The target is an ATPase from Microbulbifer, possibly a single domain of it, and the starting design is a 72-residue minibinder that lays two helices across a mostly helical face.

Target sequence: MRTETLQDIIARTRNFHQQLQQRLKESGDASGDTRAALLLDYLCQFEQSLAELVTAIERGADGAALNTWCYEYLNKHPIDHLDADEVLPADAGPDRIMEMVMAYHNEVIGLYRFLHRRMETESSRELMANLKTLEEQQAMQMMQAANRLQDA

Starting design: GDRDDDRDDLEREIRRLEAEFEEEAEPFASEMIRIARRSGFSEDVIEEFPRVADRQLEAFHRFVREYFDADR

The two are predicted to dock like this:
């Protein structure tokens, strides 16, 4: 029997943030532009922090919510494309960097929104809503940080 | 002299950016703490949110200062 729970989803999205963190580090090491490399390093640290916040929500979550089965929903919203395997060109500027990072985050936000609409218990809806809100707020904070330096 | 004035201007600009980031970030951190409390999280888990937010602020401070150093 194949069994996938919301806790499994959280683990996959946490691993995705860790993969993105590693790709941002690799892109920063390869970057030929000093300011782009600094942005990539900052975003790398932000992805690390975000994985920690996801873990904190998991630790606080109700066990019944974590054990909720979600396998049938994943046939309609496959998660195997959550793979941070893109490596940016060495000459990528801040706009291309932010476009890539925001696209990845929109995928995670979309997954949590999809599951939130499917959850049948209050605790499972609350867990998905909390994760969706976290991801939305963190993505906005990253975007605002990057935009402020482009304006300087 | 002129070098002291330029350094003061740069420091003032950096402090402005840091303050704006902190002001924008505070509502997000506060909202996550409120959500965690309504959801019944233990206090030691709730305390993770401000600890991480403080680390994010420090990372932004380093980023801003290195960013302006790279321009020089």
């Amino acid at each position: 029997m194949r069994t996938e729970t919301l806790q499994d989803i959280i683990a996959r999205t946490r691993n995705f943030h860790q993969q993105l963190q590693q790709r941002l580090k690799e892109s920063g090491d390869a970057s030929g532009d000093t300011r782009a490399a600094l942005l990539l390093d900052y975003l790398c640290q932000f992805e690390q922090s975000l994985a920690e916040l996801v873990t904190a929500i998991e630790r606080g979550a109700d066990g019944a919510a974590l054990n909720t089965w979600c396998y049938e929903y994943l046939n309609k919203h496959p998660i195997d494309h959550l793979d941070a395997d893109e490596v940016l060109p060495a000459d990528a500027g801040p706009d291309r960097i932010m476009e890539m990072v925001m696209a990845y985050h929109n995928e995670v936000i979309g997954l949590y929104r999809f599951l939130h609409r499917r959850m049948e218990t209050e605790s499972s809806r609350e867990l998905m809503a909390n994760l969706k809100t976290l991801e939305e707020q963190q993505a906005m904070q990253m975007m605002q940080a990057a935009n402020r330096l482009q304006d300087a | 002299g002129d070098r002291d004035d330029d350094r003061d201007d740069l420091e003032r600009e950096i402090r402005r950016l840091e303050a704006e980031f902190e002001e924008e970030a505070e509502p997000f951190a506060s909202e996550m703490i409120r959500i965690a409390r309504r959801s019944g999280f233990s206090e030691d888990v709730i305390e993770e949110f401000p600890r991480v937010a403080d680390r994010q602020l420090e990372a932004f401070h380093r980023f801003v200062r290195e960013y302006f150093d790279a321009d020089r």

The binder's first helix runs from target R148 past Q137 to N130 and E126. In the following loop, binder F41 rests on target I57 and G60, and the second helix travels back over target L53, Y42 and L38 to R35. All structures and binding effects described here are computed, with none measured. Every change is to the binder, and each mutant is compared with the baseline, the best design up to that point.

## Mutant 1

E24I, I35K and E48Q leave the modelled likelihood of binding about where it was. I24 gives up a salt bridge to target R148 and leans on Q144, while K35 swaps packing on target N130 for a hydrogen bond to T133. Q48 stays on target A56. The exchanges may cancel, and the start remains the baseline.

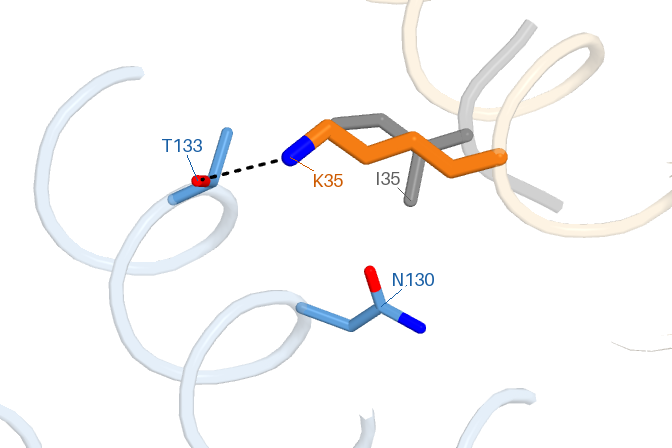
I35K beside target N130 and T133, with the old side chain gray, the new one orange and target residues blue. In every panel, a dashed line is a polar contact in that particular model; a bond that most other predictions lack is treated as absent in the text.

## Mutant 2

With R38K, Q56T and Y67D, the design is far less likely to bind, by the model, which cannot place it reliably. Q56 had lain against target F46 and S49 and hydrogen-bonded to Q138, and Y67 had covered target R35 and L149. Both replacements are shorter and plausibly cannot reach, whereas R38 hardly met the target anyway.

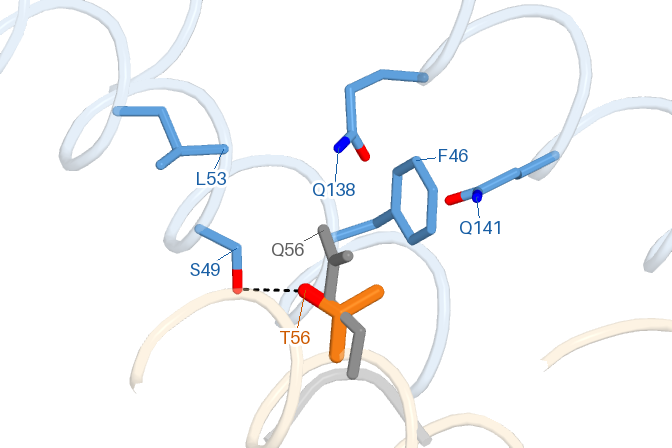
Q56T with target F46, S49 and Q138.

## Mutant 3

F21S, S39I and F63M make predicted binding much less likely. S21 leaves target A145, and I39 cannot make serine's hydrogen bonds to target E126 and N130. M63 keeps the ring's partners, though nearby V64 slips off target L149. With losses at both ends, no single change can be blamed.

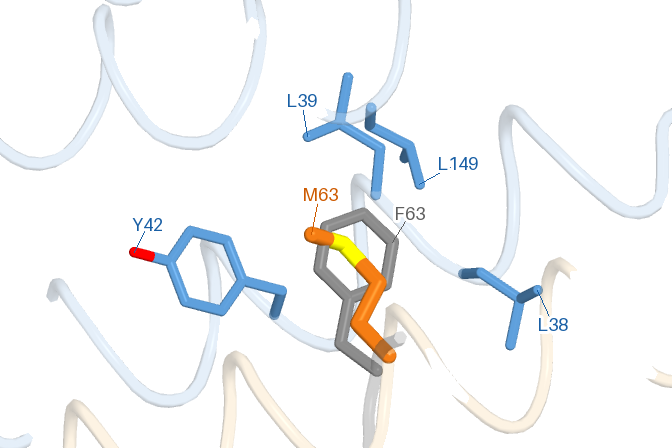
F63M among target L38, L39, Y42 and L149.

## Mutant 4

The model rates M32Q, R55K and A70L together as about as likely to bind as the baseline. Q32 stays on target L134 and adds a hydrogen bond to Q137, K55 preserves the salt bridge to target E52, and L70 settles onto target T34, R35 and L38. The added contacts bring no net gain, so nothing is kept.

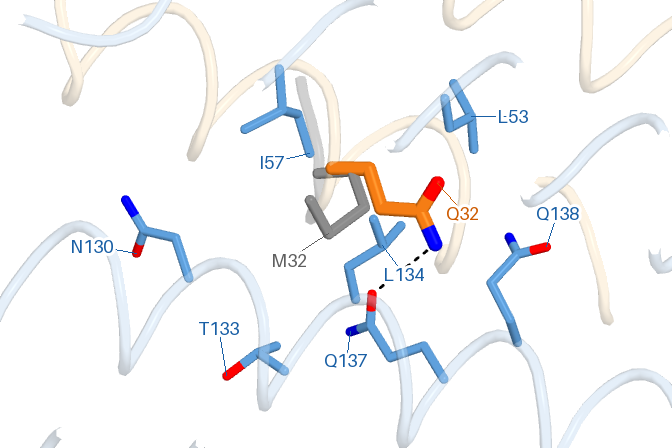
M32Q near target L134 and Q137.

## Mutant 5

A59L, E66I and F68Y also make little difference to the predicted chance of binding. L59 extends from target Y42 to Q45 and F46, while I66 and Y68 keep their predecessors' partners. Binder F60 loses target Y42, however, so the leucine may simply displace a neighbour.

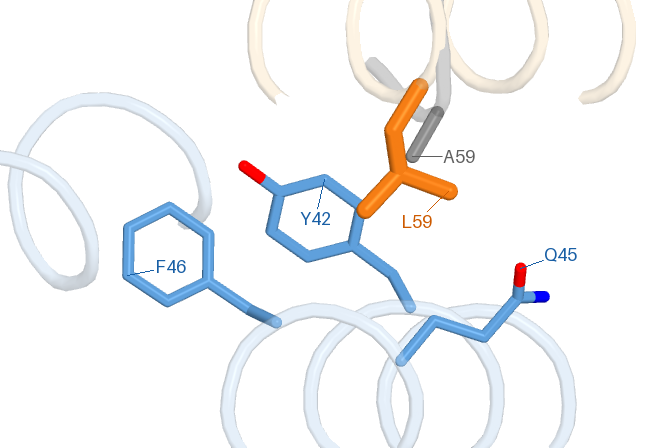
A59L against target Y42, Q45 and F46.

## Mutant 6

R38A, R55K and F68M give a design more likely to bind, by the model, and it becomes the baseline. Position 38 still only grazes target E126, K55 still pairs with target E52, and M68 takes over the ring's place on target A152. Binder F49 gains target A56, but such similar contacts do not explain the improvement.

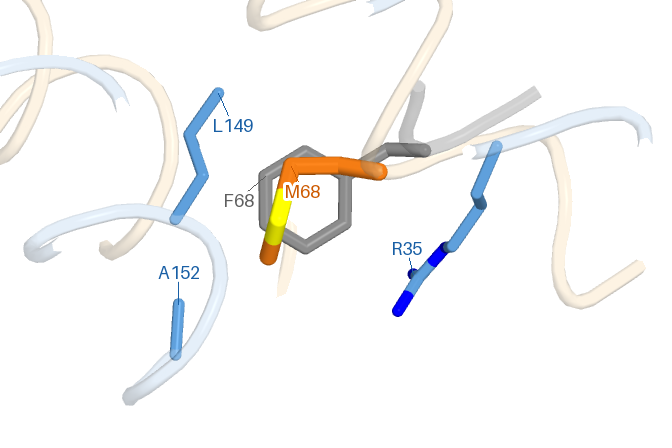
F68M near target R35, L149 and A152.

## Mutant 7

After E20R, S39A and V52L, binding is far less likely in the model, and no dependable arrangement emerges. E20 had paired with target R148, which arginine would be expected to repel. Alanine removes the hydrogen-bonding hydroxyl at 39, and leucine may crowd the space valine filled against target S49 and L53.

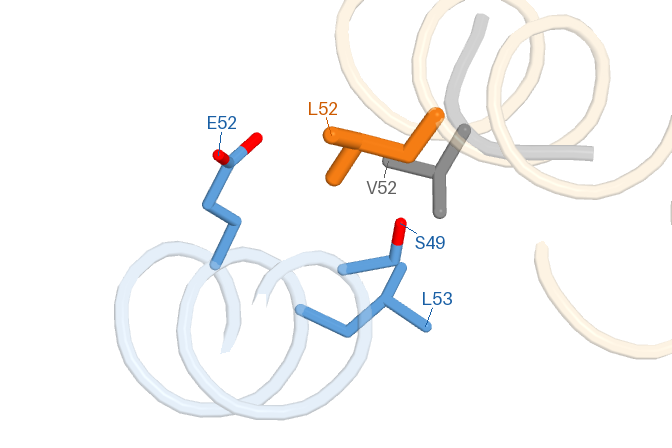
V52L with target S49, E52 and L53.

## Mutant 8

S39A, F41H and D44R lower the computed likelihood of binding. A39 loses the hydrogen bonds to target E126 and N130, and H41 keeps target G60 but lets go of I57, a hydrophobic partner probably better suited to phenylalanine. R44 replaces a salt bridge to target R59 with a like charge and makes no lasting contact.

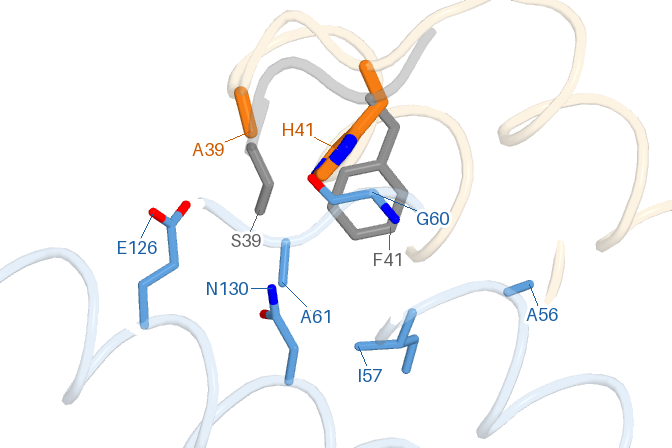
F41H and S39A near target I57, G60, E126 and N130.

## Mutant 9

The mutant carrying E13L, F21M and R51F is much less likely to bind, by the model, and its position on the target is uncertain. It gives up the F21 ring on target Q141 and A145, and the charge that paired R51 with target E52. E13 had no steady partner, so its role is unclear.

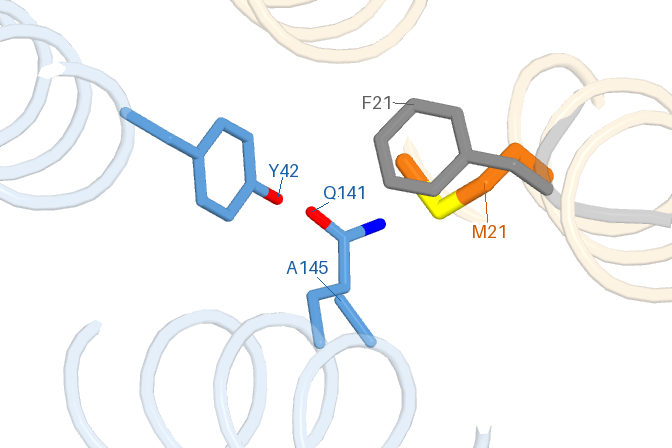
F21M with target Y42, Q141 and A145.

## Mutant 10

Predicted binding becomes far less likely with F28R, F41M and F49L. R28 retains target M140 and Q141 but loses Q137, and M41 moves from target I57 and G60 over to N130. L49 holds only target L53, dropping A56 and I57. Losing two rings from around target I57 is a plausible part of the cost.

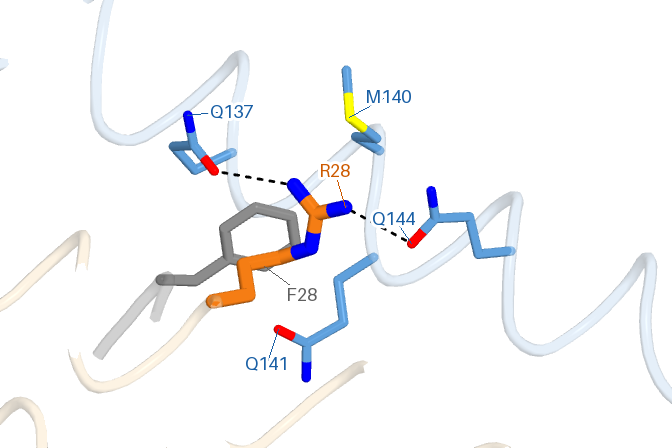
F28R beside target Q137, M140 and Q141.

## Mutant 11

D44S, V52I and M68A leave the design less likely to bind, by the model. Serine loses the salt bridge to target R59, and alanine seems too short to hold target A152. I52 adds target E52 to valine's contacts, but the first helix is disturbed, with binder F28 changing partners and I35 leaving target N130.

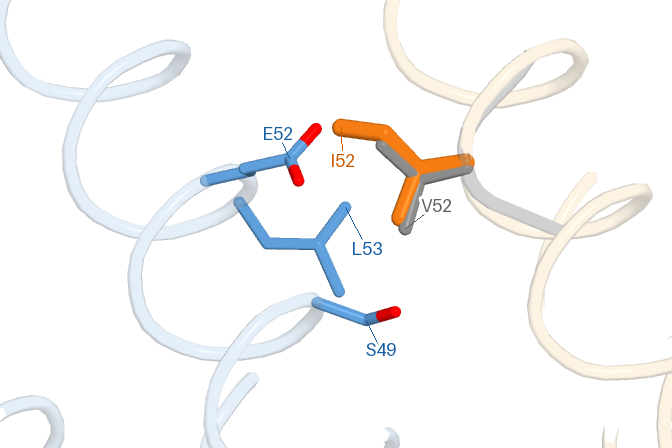
V52I against target S49, E52 and L53.

## Mutant 12

For E13I, E20Q and F41V, the modelled chance of binding drops sharply. I13 merely brushes target A152, and neutral Q20 loses both the salt bridge and its packing on target R148. V41 has no steady contact, apparently being too small to reach target I57 and G60 from the loop.

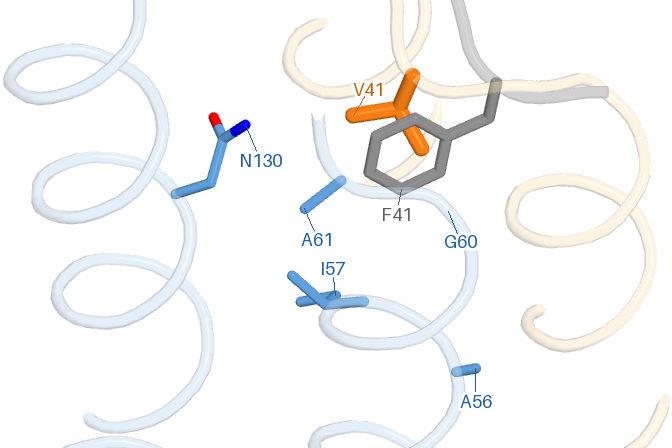
F41V near target I57 and G60.

## Mutant 13

E13R, S39G and F49L produce a design the model finds far less likely to bind. R13 hardly reaches the target, and G39 loses serine's hydrogen bonds and may loosen the helix end. L49 only skims target L53, where phenylalanine covered L53, A56 and I57. As in mutant 10, leucine seems to underfill this patch.

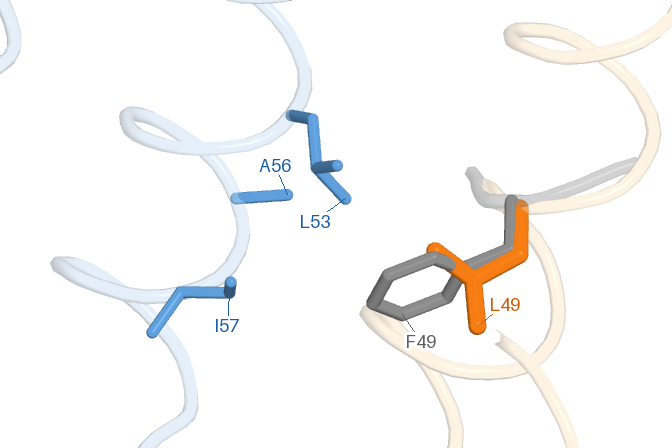
F49L with target L53, A56 and I57.

## Mutant 14

With A25V, F41Y and Y67F, the predicted likelihood of binding is essentially unchanged, and the baseline stands. V25 remains marginal. Y41 keeps target I57 and G60 and adds a hydrogen bond to N130, while F67 keeps target R35 and L149 and adds L38. At both sites the ring seems to matter more than a hydroxyl.

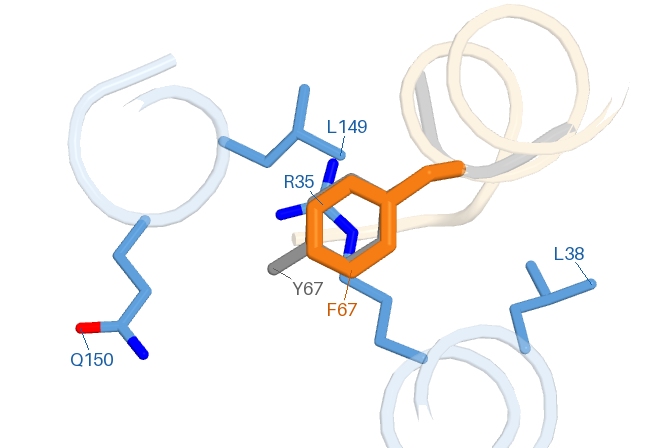
Y67F among target R35, L38 and L149.

## Mutant 15

S39A, F41Y and F63K are, by the model, about level with the baseline in likelihood of binding, and are not kept. A39 loses its hydrogen bonds, while Y41 extends to target A61. K63 lays its carbon chain along target L38, Y42 and L149 and forms a salt bridge with target D41. Neither the serine nor the ring at 63 appears indispensable, at least in this combination.

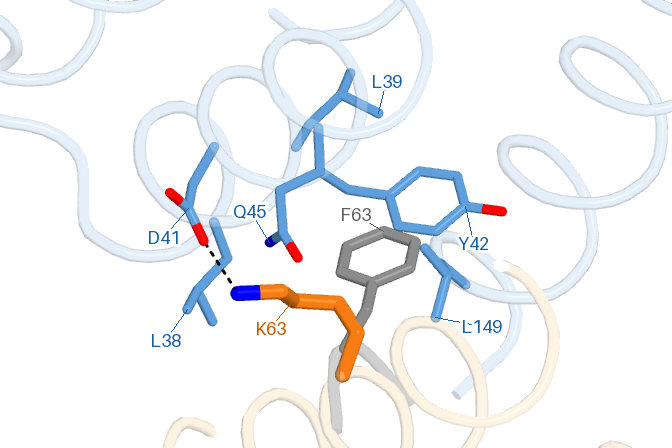
F63K with target L38, D41, Y42 and L149.

## Mutant 16

F28T, M32R and I35R make the design much less likely to bind, by the model. T28 abandons target Q137, M140 and Q141, and R32 lifts off target L134. R35 hydrogen-bonds to target N130 and packs against T133, but that probably cannot offset two lost hydrophobic side chains along the same helix.

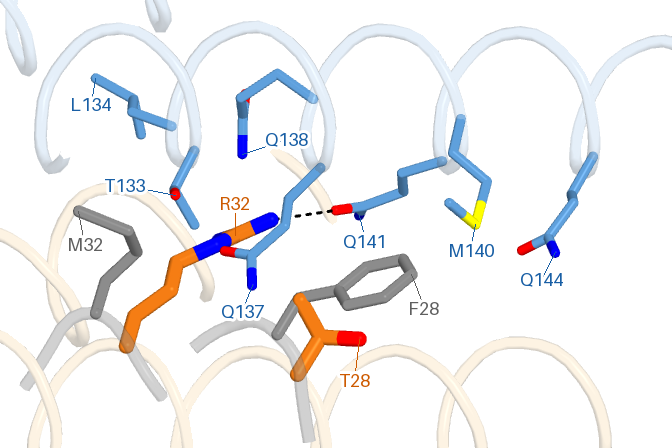
M32R and F28T near target L134, Q137, M140 and Q141.

## Mutant 17

Combining F28T, F41H and D44R cuts the computed chance of binding steeply. T28 holds only target Q137, H41 hydrogen-bonds to the backbone of target G60 but loses I57, and R44 again has no partner. Mutant 8 shares the last two changes and falls less, which points to the ring at 28, although that mutant also differs at 39.

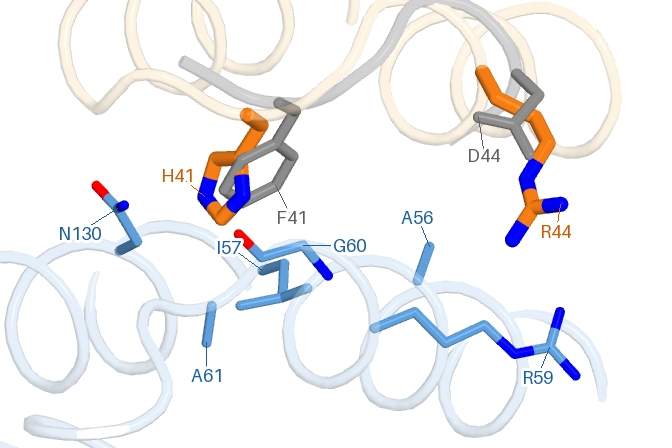
F41H and D44R near target I57, R59 and G60.

## Mutant 18

F21Y, I35R and F60N yield a design more likely to bind, by the model, and all are kept. Y21 shifts from target Q141 and A145 onto R148, which loses its salt bridge with binder E20. N60 keeps target Y42 but releases A145. R35 packs against and hydrogen-bonds to both target N130 and T133, where isoleucine only touched N130. Unlike in mutant 16, F28 and M32 are intact, which may let the arginine help, though its share is not isolated.

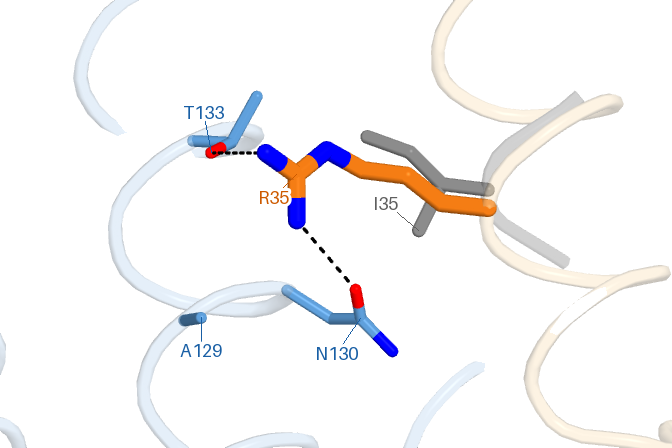
I35R beside target A129, N130 and T133.

## What this target wants

Mutant 18 is the best design overall, carrying F21Y, I35R, R38A, R55K, F60N and F68M. Its interface is confidently modelled, and it is predicted to be more likely to bind than the start.

Final design: GDRDDDRDDLEREIRRLEAEYEEEAEPFASEMIRRARASGFSEDVIEEFPRVADKQLEANHRFVREYMDADR

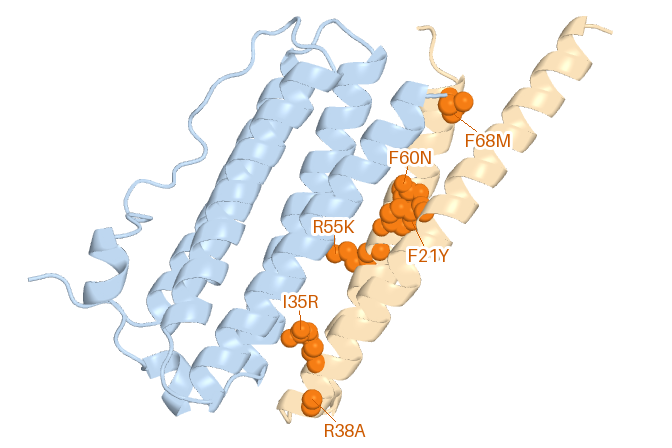
The final complex, with the target pale blue, the binder pale orange and side chains that differ from the start as orange spheres.

Since changes always come in threes, preferences at single positions are inferences. The predictions favor three aromatic anchors on the binder: F28 over target Q137, M140 and Q141; phenylalanine or tyrosine at 41 on target I57 and G60; and F49 across target L53, A56 and I57. They also favor keeping rings at 21 and 67, valine at 52, and a long side chain at 63 and 68.

Around these, they favor polar matches: binder R35 toward target N130 and T133, Q56 toward target Q138, D44 opposite target R59, E20 near target R148, and positive residues at 51 and 55 facing target E52. They disfavor shrinking the anchors, dropping the acid at 44 and placing arginine opposite the target's arginines. Extra contacts alone are not enough to improve the prediction.